# Fitting a minibinder to a TetR-family regulator

The surface our binder covers is a helix of a TetR-family transcriptional regulator, where nonpolar side chains sit among arginines, together with a neighbouring loop and a lysine-bearing stretch near the C-terminus. The binder is a helical miniprotein of 64 residues. All structures and binding effects here are computed rather than measured, and they may be mistaken.

Target sequence: MLVRMTTNADGPQPRPRRRAPAGAAVLRADVTEAIRAAVFEELAAVGYARMSIEGIARRAGVGKTAVYRRWRSKLHLVLDVVSALAVQGLPAPDTGSLEGDLRLLYEVTSRALRHPVASQIIPDLQAEAARNPEIAEAMQKALREGQDGVASGIVAAAERRGEVSKDLDHDLALDLISGPLYWRSVVIRSPKLPKGYLASLARATAGALKAL

Starting binder: MKKEKLSFTEYIVALMNGIFKYRKSKKNGSELPDTYLEYLKELLKNYDIVDEEDLEEFEEFLDE

Co-folded model of the target and the binder:
Amino acid sequence: MLVRMTTNADGPQPRPRRRAPAGAAVLRADVTEAIRAAVFEELAAVGYARMSIEGIARRAGVGKTAVYRRWRSKLHLVLDVVSALAVQGLPAPDTGSLEGDLRLLYEVTSRALRHPVASQIIPDLQAEAARNPEIAEAMQKALREGQDGVASGIVAAAERRGEVSKDLDHDLALDLISGPLYWRSVVIRSPKLPKGYLASLARATAGALKAL
Amino acid sequence: MKKEKLSFTEYIVALMNGIFKYRKSKKNGSELPDTYLEYLKELLKNYDIVDEEDLEEFEEFLDE
């Protein structure tokens, strides 16, 4: 029914219409979000190696200049989109306990990693990273930036509640929070988690963090 | 009429918002539609590999 609002997408796309200049530093959020959505769709359709800024711009209904104004490269764009998902516009867990906060994080993260689009994208990017140091470095940076967001908030709240030491090794804490689920989902590639796995993982991780 | 599948981002946002809203409603005593739990379960079934055991465990988590 409503697909006709953006009509005439058949065949070669016409050039994007020139947009009115925004203020020098202002980027429209609706355009940015459209590009992010297009990245996920393009990655699922053609994979990282075959994906192009032109294809992403066409899918998003914008000019490629709009994409480059926001991201300096295809890699930067992809990793920004992936890294921003965990913290984008959602409240931090607030369950009153470290274990509860971890459990909620794991319920969402495990399903995000098993989502059909992510299951195609993550292995593809890992293969690229193995032979491209720039991709590997960008992935490491994106993981730390995403991991620092929500997981750091969980640790900080646990610290304020007195559940963990204020001298806790931050990098070790984040590795313990994120590592096991990544291993299970991305390396082992289990199609199904064992019964009670997320509850056990939250409990074990909370215990480990409390013991540090 | 066939329901369009959610994108990856839409699925994650729907899941997080759904879990947060459900647990907040239980904590504050606000009411959600009687079908809200079934809606969350259908979200999982459409975008994840789940069986009845997984759904029971998810429901237990929501009620914690």
């Amino acid at each position: 029914m409503l697909v006709r609002m953006t009509t005439n997408a058949d065949g070669p796309q016409p050039r994007p219409r020139r947009r009115a200049p925004a203020g020098a530093a202002v980027l429209r959020a609706d355009v940015t979000e459209a590009i992010r959505a297009a990245v996920f769709e393009e990655l699922a359709a053609v994979g990282y190696a075959r994906m192009s800024i032109e294809g992403i711009a066409r899918r998003a209904g914008v000019g490629k200049t709009a994409v480059y104004r926001r991201w300096r490269s295809k890699l930067h764009l992809v990793l920004d989109v992936v890294s921003a998902l965990a913290v984008q516009g959602l409240p931090a867990p607030d369950t009153g306990s470290l274990e509860g906060d971890l459990r909620l994080l794991y319920e969402v993260t495990s399903r995000a990693l098993r989502h059909p689009v992510a299951s195609q994208i993550i292995p593809d990017l890992q293969a690229e990273a193995a032979r491209n140091p720039e991709i590997a470095e960008a992935m490491q940076k994106a993981l730390r930036e995403g991991q620092d967001g929500v997981a750091s908030g969980i640790v900080a709240a646990a610290e304020r509640r007195g559940e963990v030491s204020k001298d806790l090794d931050h990098d070790l804490a984040l590795d313990l929070i994120s590592g096991p689920l990544y291993w299970r989902s991305v390396v082992i590639r289990s199609p199904k988690l064992p019964k009670g796995y997320l509850a056990s993982l939250a409990r074990a991780t909370a215990g480990a963090l409390k013991a540090l | 009429m066939k329901k369009e599948k959610l994108s990856f981002t839409e699925y994650i946002v729907a899941l997080m918002n759904g879990i947060f809203k459900y647990r907040k409603s239980k904590k504050n005593g606000s009411e959600l539609p009687d079908t809200y739990l079934e809606y969350l379960k259908e979200l999982l079934k459409n975008y994840d590999i789940v069986d009845e055991e997984d759904l029971e465990e998810f429901e237990e988590f929501l009620d914690e």

Each round makes a mutation in the template, the best design so far, and is judged against it. Mutated residues belong to the binder, and the partners they touch belong to the target.

## Helix 1 and the nonpolar patch

Q: Phe8, in helix 1, rests against the target's Leu85, Ala112, His115 and Ala118. What is the predicted effect of Phe8→Gln on binding?

A: Negative. Glutamine reaches only His115 and Val117. A flexible, polar side chain probably covers this largely nonpolar patch less well than a ring. We keep Phe8.

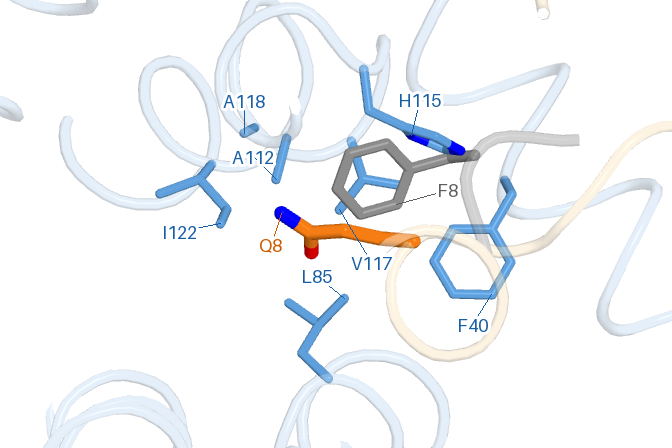
Phe8→Gln near the target's Leu85, Ala112, His115 and Ala118, with the old side chain gray, the new one orange and target residues blue. Here and below, any dashes link polar atoms that lie close in one sampled model; some don't hold up in repeat predictions, and the text doesn't count them.

Q: Met16, further along helix 1, touches Leu90 and Val108. Would Met16→Lys be worth keeping?

A: Not especially; predicted binding barely changes, so Met16 stays. The binder shifts, but lysine meets the same partners, perhaps because its hydrocarbon stem can stand in for methionine.

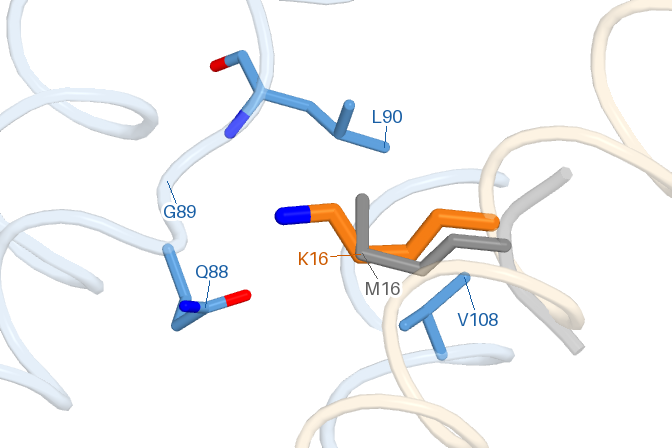
Met16→Lys beside the target's Leu90 and Val108.

Q: Leu15, in the same helix, lies against Arg111. Does Leu15→Ser make a better binder?

A: No, the prediction is a worse one. Serine touches Val108 instead, and the binder's Leu44 also loses Arg111. Serine is probably too small to cover the arginine's stem, and we keep leucine.

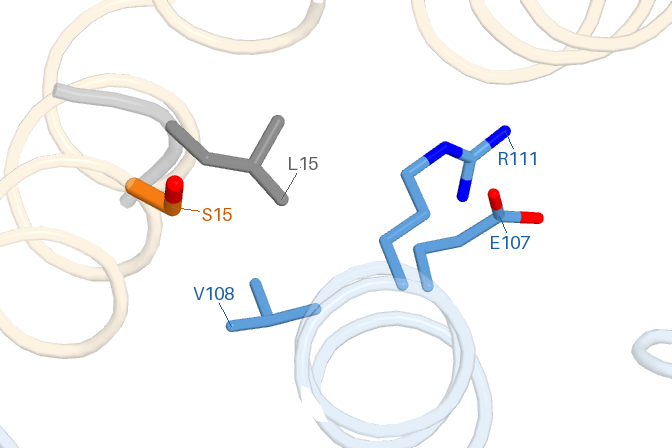
Leu15→Ser beside the target's Val108 and Arg111.

## Helix 3 and the ends of helix 1

Q: Glu57, in helix 3, hydrogen-bonds to the backbone of Gly196. Does Glu57→Met make the binder stickier?

A: No, it is predicted to be far less sticky, and Glu57 stays. The model cannot place this variant reliably, so we have no new contacts to read. Losing a negative charge near a basic surface may matter, but that is conjecture.

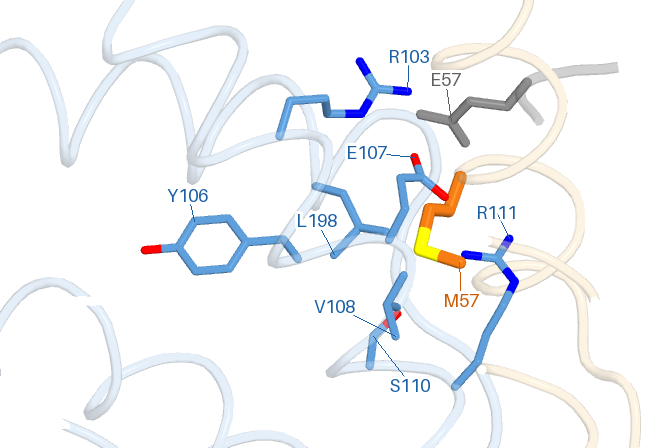
Glu57→Met, laid onto the earlier design's pose, near the target's Arg103, Tyr106, Glu107 and Arg111.

Q: Return to Phe8, against Leu85, Ala112, His115 and Ala118. What does Phe8→Tyr do to predicted binding?

A: The effect is positive, and Tyr8 enters the template. The pose shifts, and tyrosine keeps those partners, adds Val117 and hydrogen-bonds to the backbone of Ala112. Set beside glutamine, this suggests that a polar group helps here when a ring comes with it.

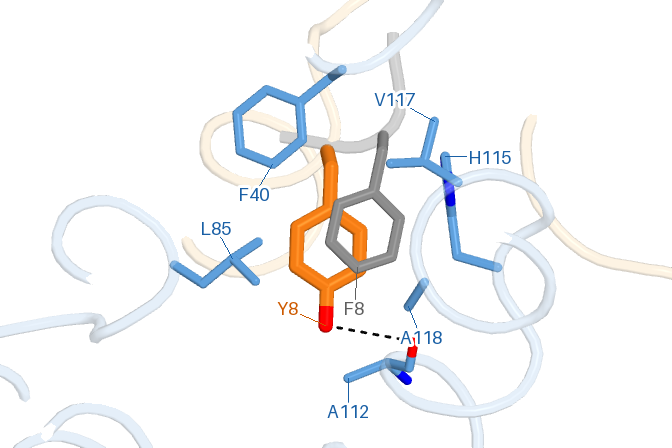
Phe8→Tyr among the target's Leu85, Ala112, His115, Val117 and Ala118.

Q: Ser7, in the loop just before helix 1, has no lasting contact with the target. If we adopted Ser7→Thr, would it earn its place?

A: Not really; computed binding is about the same. Threonine finds no stable partner either, so its extra methyl presumably has nothing to cover. Ser7 remains.

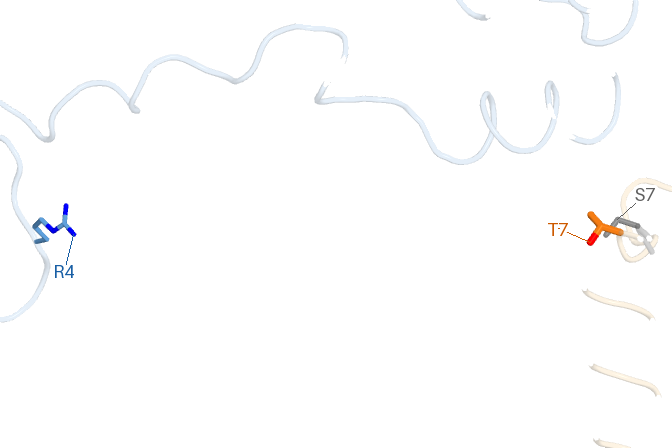
Ser7→Thr, shown with the target's Arg4.

Q: Phe20, late in helix 1, leans on Pro91 and Leu104. Is the binder better with Phe20→Ile?

A: Yes, by prediction it is, and we carry Ile20 forward. Isoleucine itself touches only Pro91, but the binder's Thr9, Leu15 and Met16 gain Val87, Val108 and Pro91 respectively. A smaller side chain may let the helix settle more evenly. Notice that Glu57 loses its hydrogen bond here, so that bond alone is unlikely to explain the Met57 result.

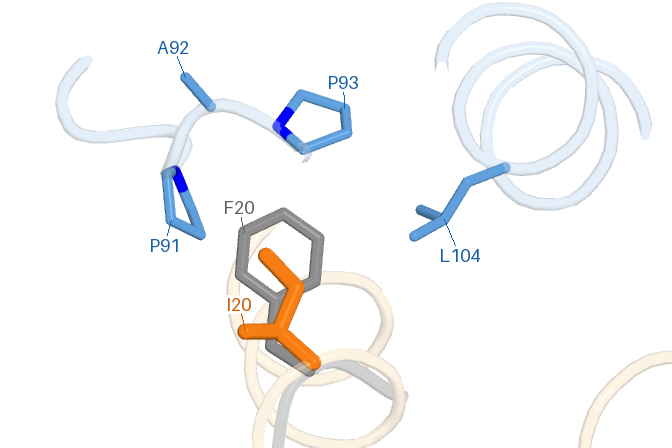
Phe20→Ile near the target's Pro91, Pro93 and Leu104.

Q: Phe61, in helix 3, lies across Arg103, Leu104 and Glu107. Does Phe61→Tyr hold the target more tightly?

A: No, about equally tightly in the model. Tyrosine keeps Arg103 and Glu107, loses Leu104 and shows no new hydrogen bond, so its hydroxyl seems to add little. The template is unchanged.

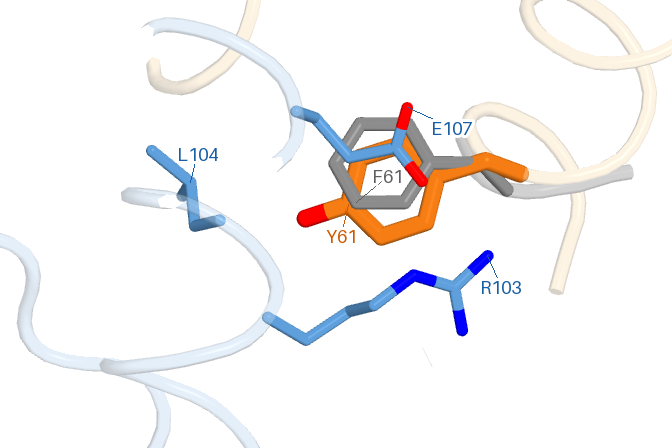
Phe61→Tyr against the target's Arg103, Leu104 and Glu107.

## The loop beside the target's Arg111 and Arg114

Q: Asp48, in the loop after helix 2, forms salt bridges with Arg111 and Arg114. What is the expected effect of Asp48→Asn?

A: Neutral, and we leave the template alone. Asparagine gives up the salt bridges and hydrogen-bonds to the backbone of Arg111. Apparently the charge is dispensable, perhaps because water competes well for exposed ion pairs.

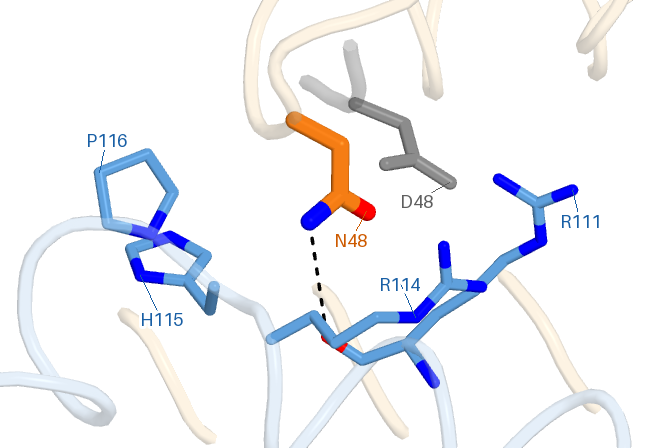
Asp48→Asn near the target's Arg111, Arg114 and His115.

Q: Take the same Asp48, paired with those arginines. Would Asp48→Ile be worth adopting?

A: Yes, predicted binding improves, and Ile48 joins the template. Isoleucine nestles against Arg111, Arg114 and His115. The binder's Tyr11 gains a hydrogen bond to the Arg111 backbone and Tyr47 reaches His115, although Tyr8 loses its hold on Ala112. Arginine has a hydrocarbon stem as well as a charged tip, and covering such surfaces probably pays more here than pairing charges.

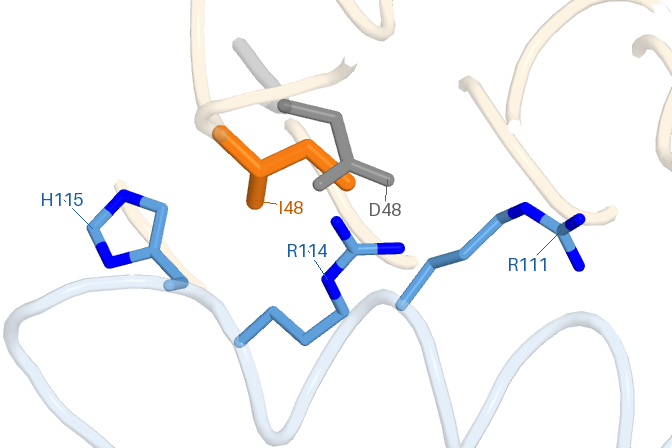
Asp48→Ile beside the target's Arg111, Arg114 and His115.

Q: Tyr47, at the end of helix 2, now touches His115. Does Tyr47→Gln give us a better binder?

A: No, the computed result is much the same. Glutamine only grazes His115 and Pro116, which suggests that the ring's contact contributes little. We retain Tyr47.

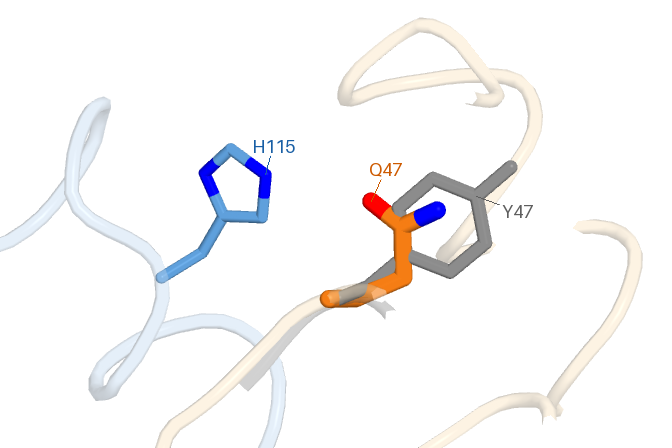
Tyr47→Gln near the target's His115.

Q: Ile48 sits against Arg111, Arg114 and His115. Is the binder stickier with Ile48→Tyr?

A: No, less sticky by prediction, so isoleucine stays. Tyrosine touches the arginines and hydrogen-bonds to Arg114, but loses His115. The binder's Ile49 also loses its backbone hydrogen bond to Arg114, and Leu15 parts from Arg111. The ring may be too bulky for the loop to lie close.

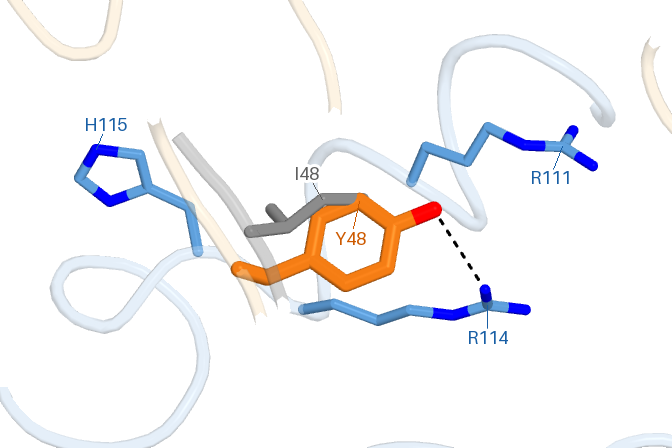
Ile48→Tyr beside the target's Arg111, Arg114 and His115.

## Where helices 1 and 3 meet the target

Q: Leu15 now contacts both Val108 and Arg111. How does Leu15→Tyr affect modelled binding?

A: Negatively, and by a large margin. Tyrosine keeps those partners, but the binder's Tyr11 loses its hydrogen bond to Arg111 and its contact with His115, while Phe58 loses Arg111. The larger side chain seems to displace its neighbours. Leu15 stays.

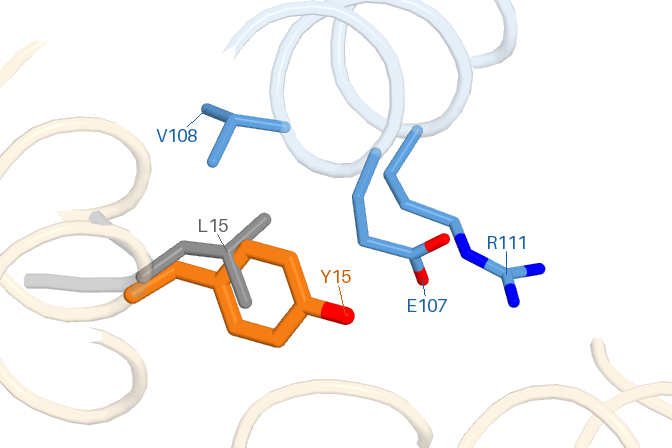
Leu15→Tyr near the target's Glu107, Val108 and Arg111.

Q: Phe61 still covers Arg103, Leu104 and Glu107. With Ile48 in the template, would Phe61→Tyr be worth keeping?

A: Not especially; predicted binding hardly moves. This time tyrosine retains every partner, so either ring appears to serve. We stay with phenylalanine.

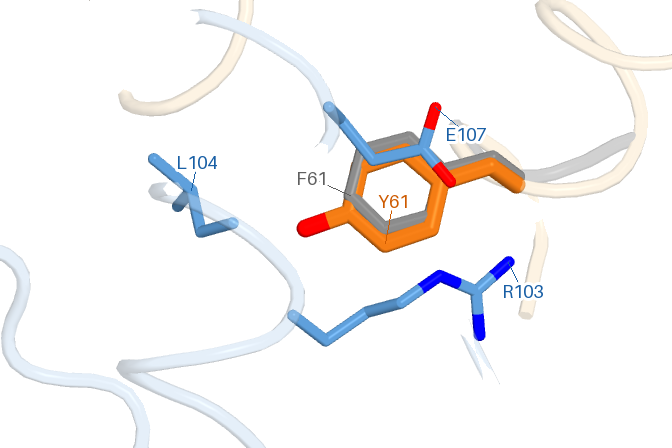
Phe61→Tyr with the target's Arg103, Leu104 and Glu107.

Q: Phe58, in helix 3, rests on Arg111. Does Phe58→Glu improve the binder?

A: No, it is predicted to be far worse, and we keep Phe58. No dependable placement emerges, so contacts cannot tell us why. Glutamate could in principle pair with arginine, but it removes a ring that may both cover Arg111 and support the binder's own fold.

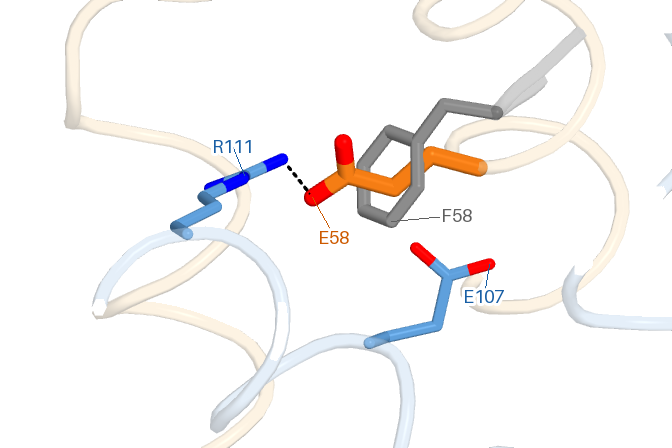
Phe58→Glu near the target's Glu107 and Arg111.

Q: Val13, in helix 1, touches Leu90 in the target's loop. Does Val13→Met make the binder stickier?

A: No, it is expected to be about as sticky, and Val13 remains. Methionine reaches Gly89 as well as Leu90, but extra contact at this edge of the interface seems to be worth little.

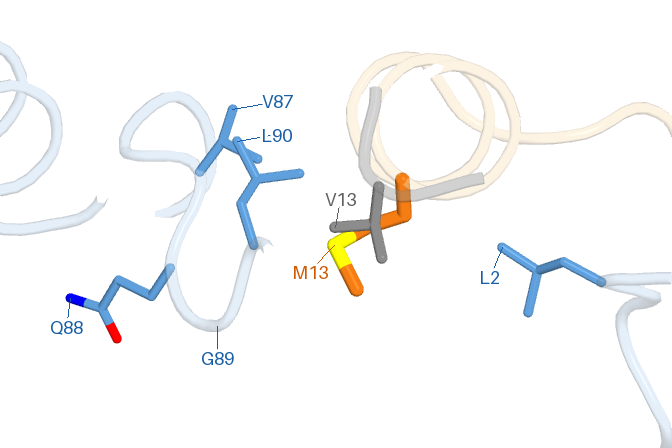
Val13→Met beside the target's Gly89 and Leu90.

Q: Consider Leu15 again, against Val108 and Arg111. What is the predicted effect of Leu15→Phe?

A: Negative, so leucine stays. Phenylalanine keeps the same partners, yet the binder's Tyr11 again loses its hydrogen bond to Arg111. With serine and both rings falling short, the site seems to need a nonpolar side chain of about leucine's size and shape.

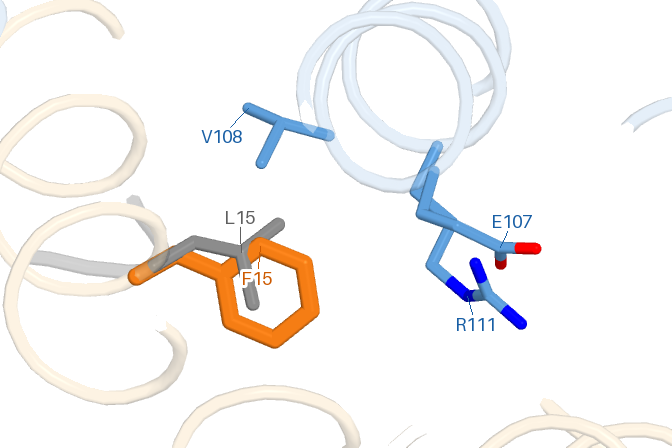
Leu15→Phe near the target's Glu107, Val108 and Arg111.

Q: Val13 still lies against Leu90. Would Val13→Asn be worth adopting?

A: Not particularly; computed binding barely differs, and we keep valine. Asparagine also touches Leu90. Since both a longer and a polar side chain are tolerated, this position is probably partly exposed.

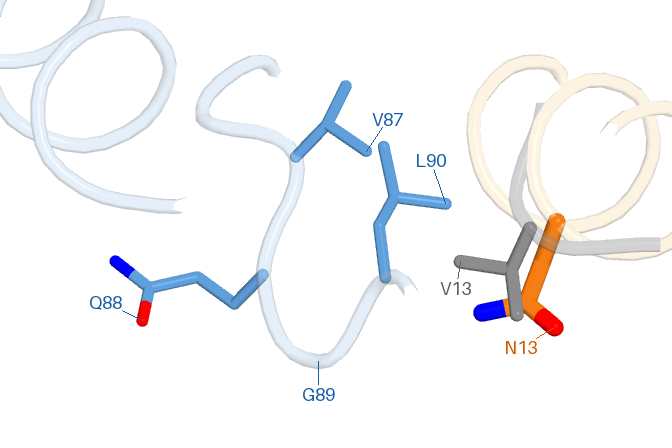
Val13→Asn beside the target's Gly89 and Leu90.

## The interface as a whole

The best design carries Phe8→Tyr, Phe20→Ile and Asp48→Ile. It is predicted to bind far better than the starting binder, and its interface is modelled with confidence.

Final binder: MKKEKLSYTEYIVALMNGIIKYRKSKKNGSELPDTYLEYLKELLKNYIIVDEEDLEEFEEFLDE

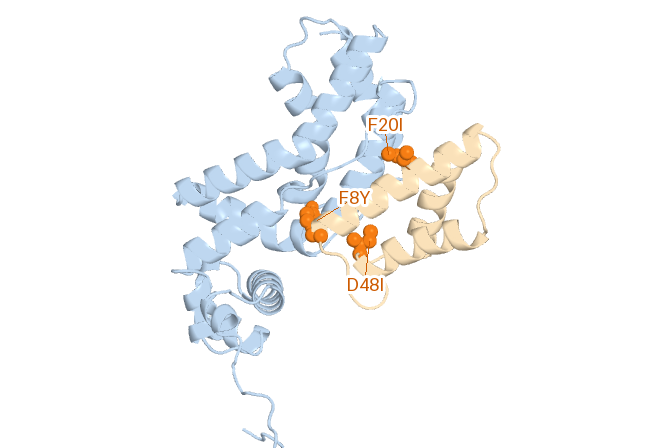
The final complex, with the target pale blue, the binder pale orange and the side chains that differ from the start as orange spheres.

Q: What, then, does this target want from a binder?

A: The predictions favor well-fitted nonpolar cover around the target's Arg111, supplied by the binder's Leu15, Ile48 and Phe58, with Tyr11 hydrogen-bonding to the backbone. At the ends of helix 1, they favor tyrosine at position 8, against the target's His115, Val117 and Ala118, and a compact isoleucine at 20, against Pro91, Pro93 and Leu104.

Acidic binder residues pair with the target's Arg103, Arg114, Lys192 and Lys195, though mutations never test those remaining pairs directly. Binder positions 7, 13, 16, 47 and 61 tolerate the substitutions tried.

The predictions argue against glutamine at 8, serine or a ring at 15, tyrosine in place of Ile48, methionine in place of Glu57, and glutamate in place of Phe58. Beside this target's arginines, a nonpolar side chain of the right size can be predicted to do better than an opposite charge.